The starting design is a nanobody that rests all three CDR loops against 5-formyltetrahydrofolate cyclo-ligase from a Bacteroidales bacterium.

Nanobody: QVKLQQSGGGLVQPGGSLRLSCAASESILSYVNSGWYRQAPGNQRELVATIDSAGAANYADSVKGRFTISRDNAKNTVYLQMNNLEPGDTAVYYCNLVDFISYDEAEQYWGQGTQVTVSS

Target: MDNLKIKELKDKKTARKYIKQLINNINPDSREKKASQVWDRVSLHPRFRNAKVVMTYWSFGDELPSHDFVLNWSFQKIILLPRIDGDNIVPVRFMGMEYMSIANKYGIIEPVGDPWQDYDKIDLVLVPALAYDHNGHRLGRGKGYYDRFLKKLNAYTIGIAFEEQILDYIPYDDNDVKIDEVIFYQPLRYIFISISL

Computed backbone of the complex, before any changes:
Amino acid sequence: MDNLKIKELKDKKTARKYIKQLINNINPDSREKKASQVWDRVSLHPRFRNAKVVMTYWSFGDELPSHDFVLNWSFQKIILLPRIDGDNIVPVRFMGMEYMSIANKYGIIEPVGDPWQDYDKIDLVLVPALAYDHNGHRLGRGKGYYDRFLKKLNAYTIGIAFEEQILDYIPYDDNDVKIDEVIFYQPLRYIFISISL
Amino acid sequence: QVKLQQSGGGLVQPGGSLRLSCAASESILSYVNSGWYRQAPGNQRELVATIDSAGAANYADSVKGRFTISRDNAKNTVYLQMNNLEPGDTAVYYCNLVDFISYDEAEQYWGQGTQVTVSS
Repeated sequence: MDNLKIKELKDKKTARKYIKQLINNINPDSREKKASQVWDRVSLHPRFRNAKVVMTYWSFGDELPSHDFVLNWSFQKIILLPRIDGDNIVPVRFMGMEYMSIANKYGIIEPVGDPWQDYDKIDLVLVPALAYDHNGHRLGRGKGYYDRFLKKLNAYTIGIAFEEQILDYIPYDDNDVKIDEVIFYQPLRYIFISISL
Repeated sequence: QVKLQQSGGGLVQPGGSLRLSCAASESILSYVNSGWYRQAPGNQRELVATIDSAGAANYADSVKGRFTISRDNAKNTVYLQMNNLEPGDTAVYYCNLVDFISYDEAEQYWGQGTQVTVSS
């Protein structure tokens, strides 16, 4: 078990690259199954089941895959996705793939449409990050987009992660916004014999 | 270090087809965004198509309906199928992988380039 603590690394770029390596070492054949198991837990969570307006994300790169979750639930819920607006993100309703477009030189895809303005109606935010701890702290991908966005809301917040993204401790300061919960999946469904042995 | 090896270009008549390949030296396509760019003489390099780590594709308007980007994760290879080629498609084609550090910071890897010539 890798119990790396962020404060043991020289700087945030080094920390992010190291954690990306842990994520990239997930067996590609099991990655999609692991993600599906995390989303299954989200789909059964009371805060999600009762939510009408859910902000989530459209995964890129090594993020936990979210596309099927967005597609599957967009028929039953209002799904909001982030769009970069200067130094901030704004929520925009997912209206189907025809209303997604390339947003920057790196090929990131973002929703087309007017920004969602009714922040009070956002019931739940599913938050991406590189890492989380058990106290709700996050290591973001940089620039503080979610920290600034979440300060504008009173919505419940759930971090979405592979188990490899869960650390013992993540350093934080007054600018960092805690999330309420982290959902991940551990394949410990089989009771270990340490109880029975 | 990730290395990209391209193949599959050449000379073709208008209306013809070509398939470009880009093989990565490491198993990373599930974790990066991939793309194809092209550069004609005297022009800036322009984006042609992208395929993200989840397999979702996007295209420049000039190639929609004619080009298809795809990938084979088991072979670590990204493809560009080019149909109904026109003389305006003549360019050097470059494959690209994008390994994001943040929303606006990434490491990029480029193939060596493949010439496509559509002559009439």

Every structure and binding verdict here is computed, not measured. Numbering runs sequentially along each chain, without an antibody scheme.

In CDR1, Tyr31 lies against target Asn24, Arg31 and Asp62. CDR2 reaches target His67, Ile102 and Ile109. CDR3 sets Phe100 and Tyr103 against target Phe60, while Asp99 and Asp104 pair with target Lys20 and Lys143. Each round modifies the reference, the best design so far.

Round 1. Would Asp99→Gln/Gln108→Met make a stronger or weaker binder?

Result: Neither; predicted binding is comparable, and the reference stays. Gln99 gives up the salt bridge to target Lys20, while Met108 keeps the contact with target Tyr106. The bridge seems dispensable, though a new contact between binder Ser102 and target Lys143 may compensate.

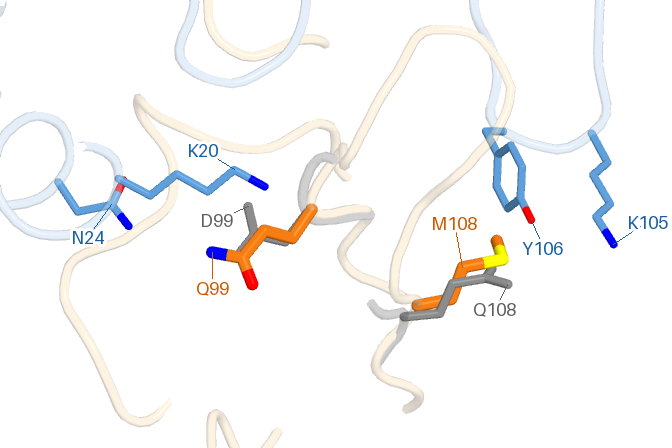
Asp99→Gln/Gln108→Met, old side chains gray and new orange, with target Lys20, Asn24 and Tyr106 in blue. These views use one predicted model apiece and draw its polar contacts as dashes; the text counts only contacts that most of the models share.

Round 2. Does Tyr31→Glu/Asp52→Met improve, impair or maintain binding?

Result: It likely impairs it severely. The variant cannot be placed reliably. Asp52 only grazed the target, but Tyr31 lay against target Asp62, which could repel a glutamate.

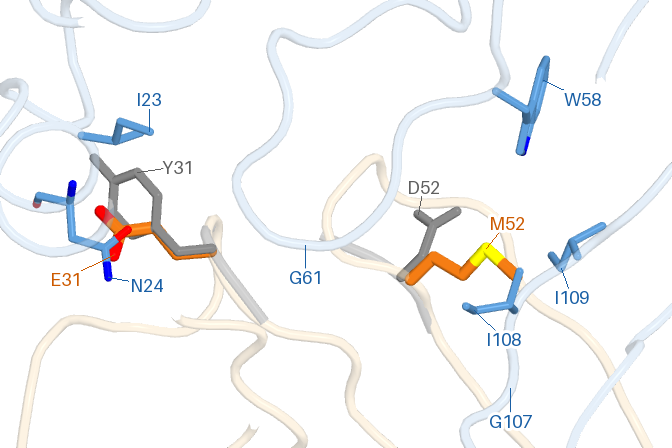
Tyr31→Glu/Asp52→Met overlaid on the earlier pose, near target Asn24, Trp58 and Gly61.

Round 3. Is the interaction likely to be reinforced by Ile101→Trp/Tyr103→Ile?

Result: No, likely badly undermined. No dependable binding geometry emerges. Losing the ring that met target Phe60 and Tyr145 may hurt, as may adding bulk at the lightly engaged position 101.

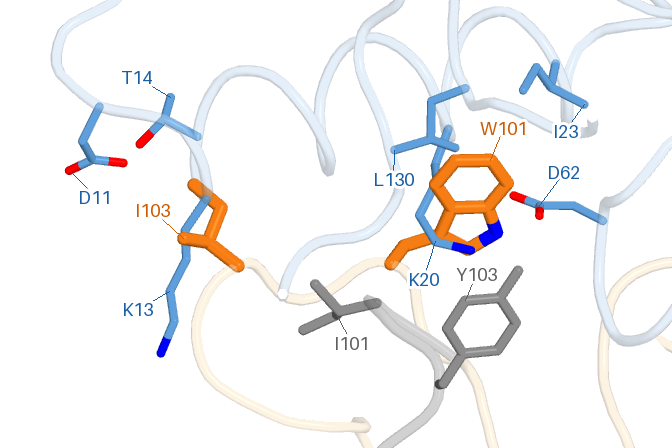
Ile101→Trp/Tyr103→Ile overlaid on the earlier pose, near target Lys13, Lys20 and Asp62.

Round 4. How does Tyr31→Arg/Ala56→Phe affect recognition of the target?

Result: Predicted recognition improves, and this becomes the reference. Arg31 retains contact with target Asn24 and Asp62 and hydrogen-bonds to the former, despite the like charge of target Lys20 nearby. Where alanine only brushed target His67, Phe56 reaches Met97 and Ile109. Covering that hydrophobic surface plausibly helps, though either swap could be responsible.

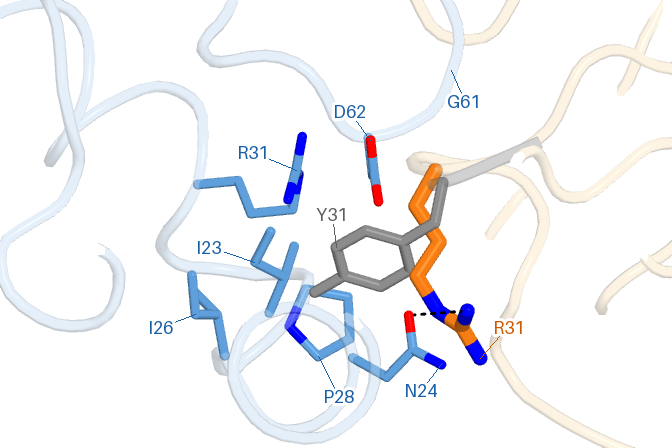
Tyr31→Arg beside target Asn24, Arg31 and Asp62.

Round 5. Up, down or flat: binding after Ile101→Thr/Tyr103→Asp?

Result: Far down, in the prediction. Ile101 lay along target Arg16 and Lys20, and Tyr103 among target Tyr106, Arg141, Lys143 and Tyr145. The variant's placement is uncertain, but small polar replacements probably cover these surfaces poorly.

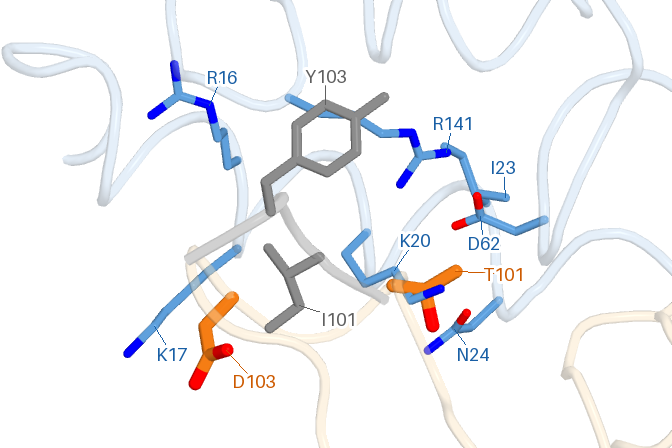
Ile101→Thr/Tyr103→Asp overlaid on the earlier pose, near target Arg16, Lys20 and Arg141.

Round 6. Would Ser102→Gln/Asp104→Gln give a stronger or weaker binder?

Result: One predicted to be much weaker. The model finds no convincing fit. Neutral Gln104 cannot keep the salt bridge to target Lys143, and Gln102 may crowd target Arg141, which serine touched.

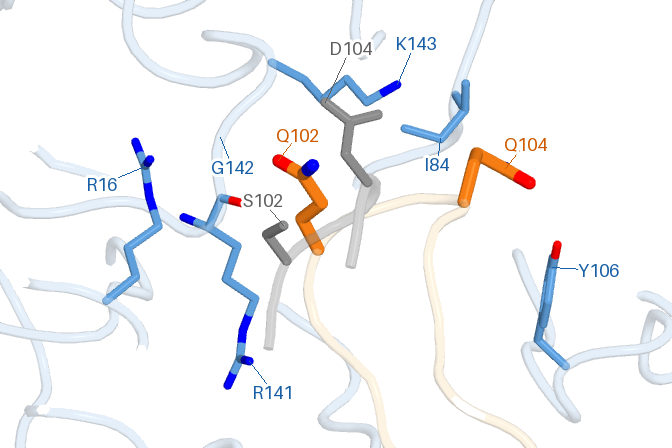
Ser102→Gln/Asp104→Gln with target Arg141 and Lys143.

Round 7. Would you estimate that Phe56→Leu/Ile101→Gln improves, impairs or maintains binding?

Result: It likely impairs it greatly. The new contacts are unresolved. Leucine may cover target Met97 and Ile109 less fully, and glutamine may fit the hydrocarbon stems of target Arg16 and Lys20 less well.

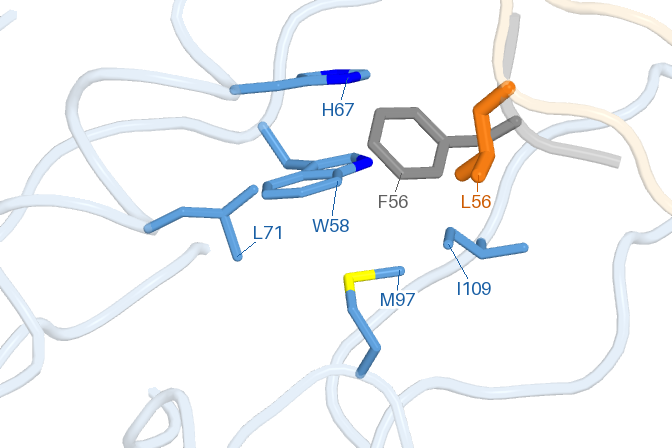
Phe56→Leu among target Trp58, Met97 and Ile109.

Round 8. Is Asp52→Thr/Asn58→Leu likely to reinforce the interaction?

Result: Yes, likely reinforced, and both CDR2 swaps enter the reference. Thr52 meets target His67, whereas aspartate made little contact. Leu58 keeps target Ile102 and adds Ser101 and Ile109. Less polar side chains appear to suit this partly hydrophobic patch.

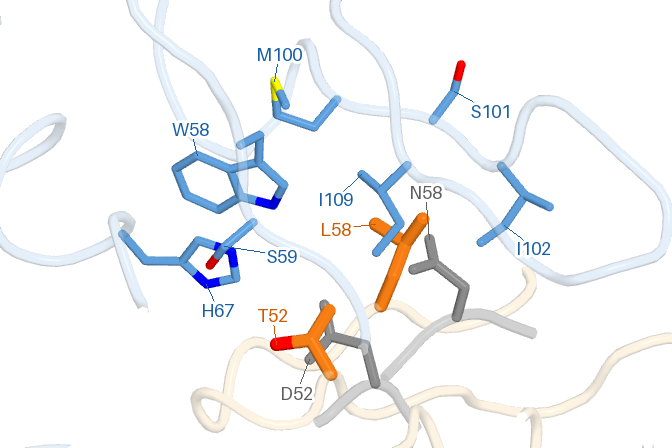
Asp52→Thr/Asn58→Leu with target His67, Ile102 and Ile109.

Round 9. What does Arg31→Lys/Tyr103→Phe do to recognition?

Result: Modelled recognition suffers heavily. Lys31 keeps a backbone hydrogen bond with target Asp62 but no longer nestles against it, and binder Ser30 loses target Pro28 and Arg31. Phe103 keeps tyrosine's neighbors and adds target Pro82 and Ile89, so the contacts hardly explain so large a drop.

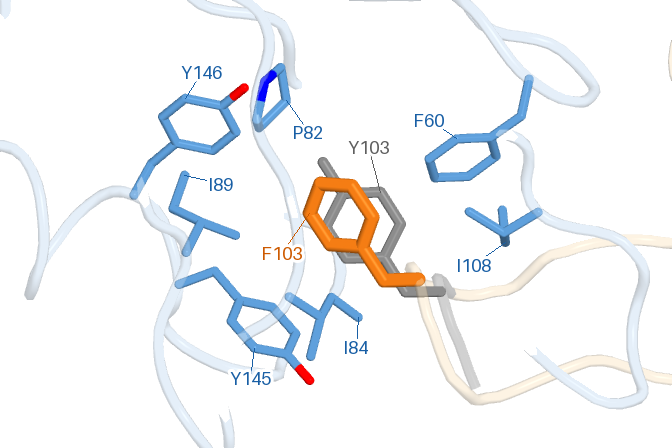
Tyr103→Phe among target Phe60, Ile84 and Tyr145.

Round 10. Is binding up, down or flat after Val98→Glu/Ile101→Tyr?

Result: Predicted to be sharply down. No trustworthy complex is obtained. Glutamate puts a charge where valine touched target Tyr106, and a bulky Tyr101 might disturb the backbone's hydrogen bond to target Arg141.

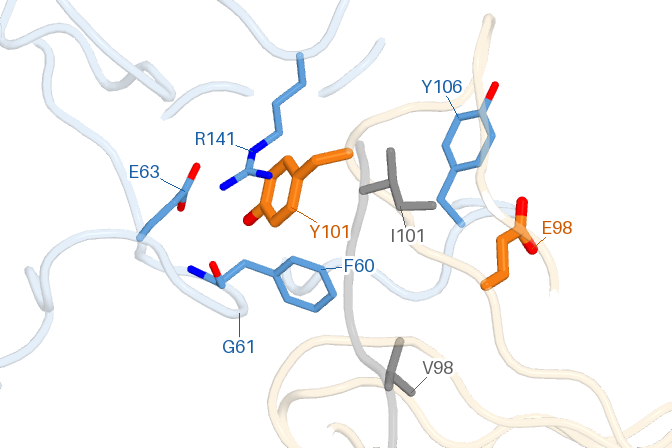
Val98→Glu/Ile101→Tyr near target Glu63, Tyr106 and Arg141.

Round 11. With Phe56→Ala/Ala106→Pro, would you call the binder stronger or weaker?

Result: Weaker, by prediction. Ala56 keeps target Trp58 but loses His67 and Met97, consistent with the ring being useful. Pro106 still touches target Tyr106, but may reshape CDR3, where binder Tyr103 loses target Ile84 and Asn104.

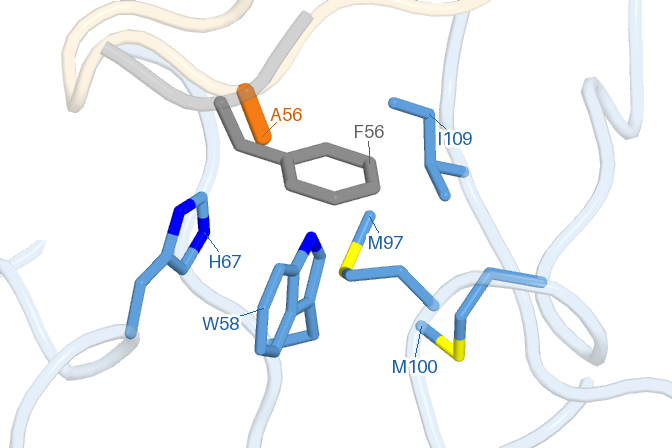
Phe56→Ala facing target Trp58, His67 and Met97.

Round 12. Should Phe100→Asp/Ile101→Thr improve, impair or maintain binding?

Result: It likely impairs it drastically. Phe100 sat against target Phe60, Tyr106 and Ile108, where burying a carboxylate should be costly. With the variant's position unsettled, Thr101's share is unknown.

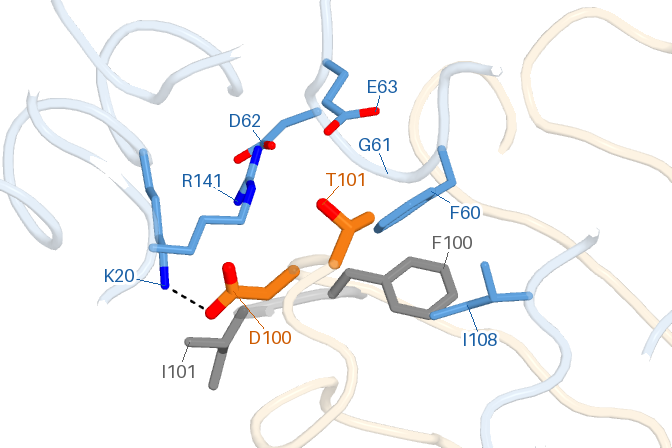
Phe100→Asp/Ile101→Thr near target Phe60, Ile108 and Arg141.

Round 13. Will Asn33→Asp/Gln108→Asn reinforce the interaction?

Result: Yes, likely, and this becomes the reference. In CDR1, Asp33 keeps the hydrogen bond to target Gly61's backbone and adds contact with Phe60. Asn108 lets go of target Tyr106, while binder Phe56 gains target Mе100. Other contacts come and go, leaving the cause unclear.

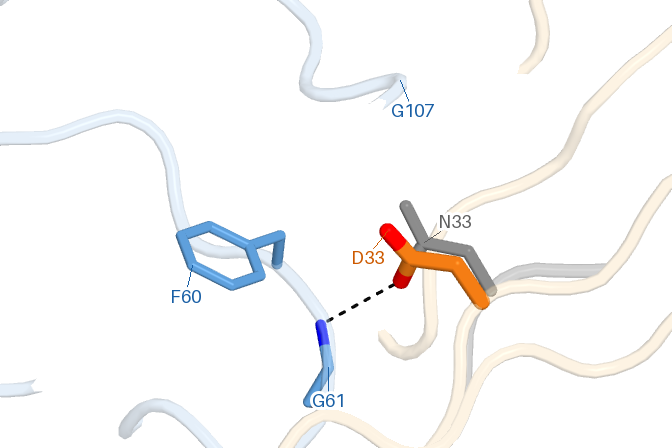
Asn33→Asp beside target Phe60 and Gly61.

Round 14. How does recognition respond to Tyr103→Phe/Asp104→Leu?

Result: It is predicted to suffer greatly. Phe103 keeps target Phe60, Arg141 and Tyr145 but loses Tyr106, Ile108 and Lys143. Leu104 trades the salt bridge to target Lys143 for nonpolar contacts. Binder Glu105 takes over that bridge, apparently without making up the loss.

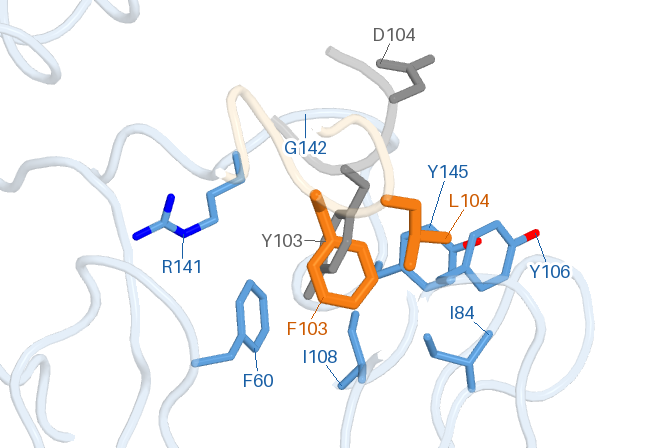
Tyr103→Phe/Asp104→Leu among target Phe60, Ile84 and Tyr145.

Round 15. Up, down or flat: binding with Arg31→Gln/Thr52→Leu?

Result: Computed binding is far down. The variant lacks a reliable orientation. Glutamine removes a positive charge near target Asp62, and leucine may be too large for threonine's place against target His67.

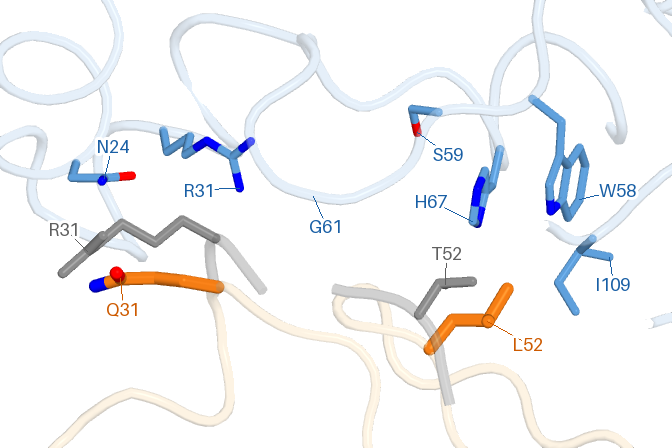
Arg31→Gln/Thr52→Leu near target Asn24, Trp58 and His67.

Round 16. What effect does Ala54→His/Glu105→Gln have on recognition?

Result: Recognition is expected to suffer badly. The model cannot seat this variant with confidence. Histidine may crowd target His67, which alanine touched, and Gln105 cannot retain the salt bridges to target Lys13 and Lys17.

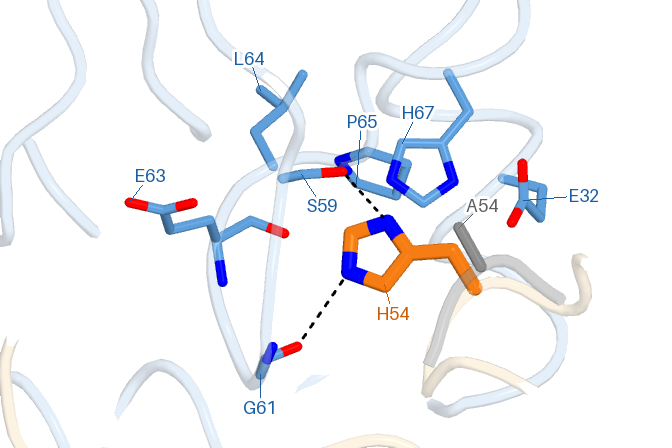
Ala54→His beside target Pro65 and His67.

The best design is the round 13 reference, carrying Tyr31→Arg/Asn33→Asp/Asp52→Thr/Ala56→Phe/Asn58→Leu/Gln108→Asn. It is predicted to bind far better than the start, with a confidently modelled interface.

Final sequence: QVKLQQSGGGLVQPGGSLRLSCAASESILSRVDSGWYRQAPGNQRELVATITSAGFALYADSVKGRFTISRDNAKNTVYLQMNNLEPGDTAVYYCNLVDFISYDEAENYWGQGTQVTVSS

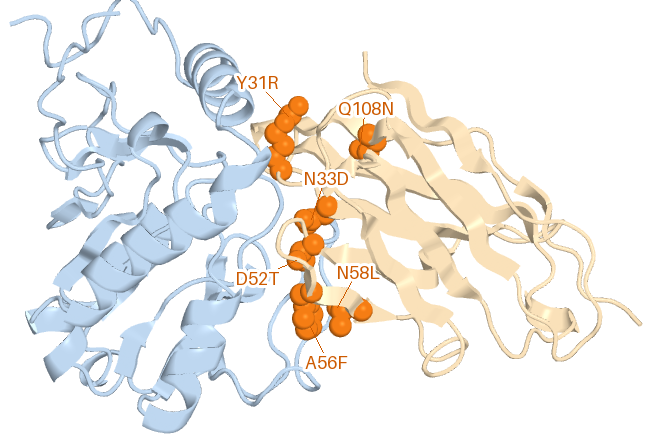
The final complex, target pale blue and binder pale orange, with changed side chains as orange spheres.

The predictions favor a CDR3 with Phe100 and Tyr103 against the aromatic patch around target Phe60, isoleucine at 101, and acidic Asp104 and Glu105 facing target Lys143, Lys13 and Lys17. In CDR2 they favor compact Thr52 and Ala54 beside target His67, and hydrophobic Phe56 and Leu58 over target Met97, Ile102 and Ile109. In CDR1 they favor Arg31 by target Asn24 and Asp62, and Asp33 by target Gly61.

Because swaps came in pairs, each preference is an inference. Still, the predictions argue against shrinking Phe56, neutralizing binder positions 104 or 105, adding acids at nonpolar contacts, or replacing Ile101 or Tyr103, even the latter with phenylalanine.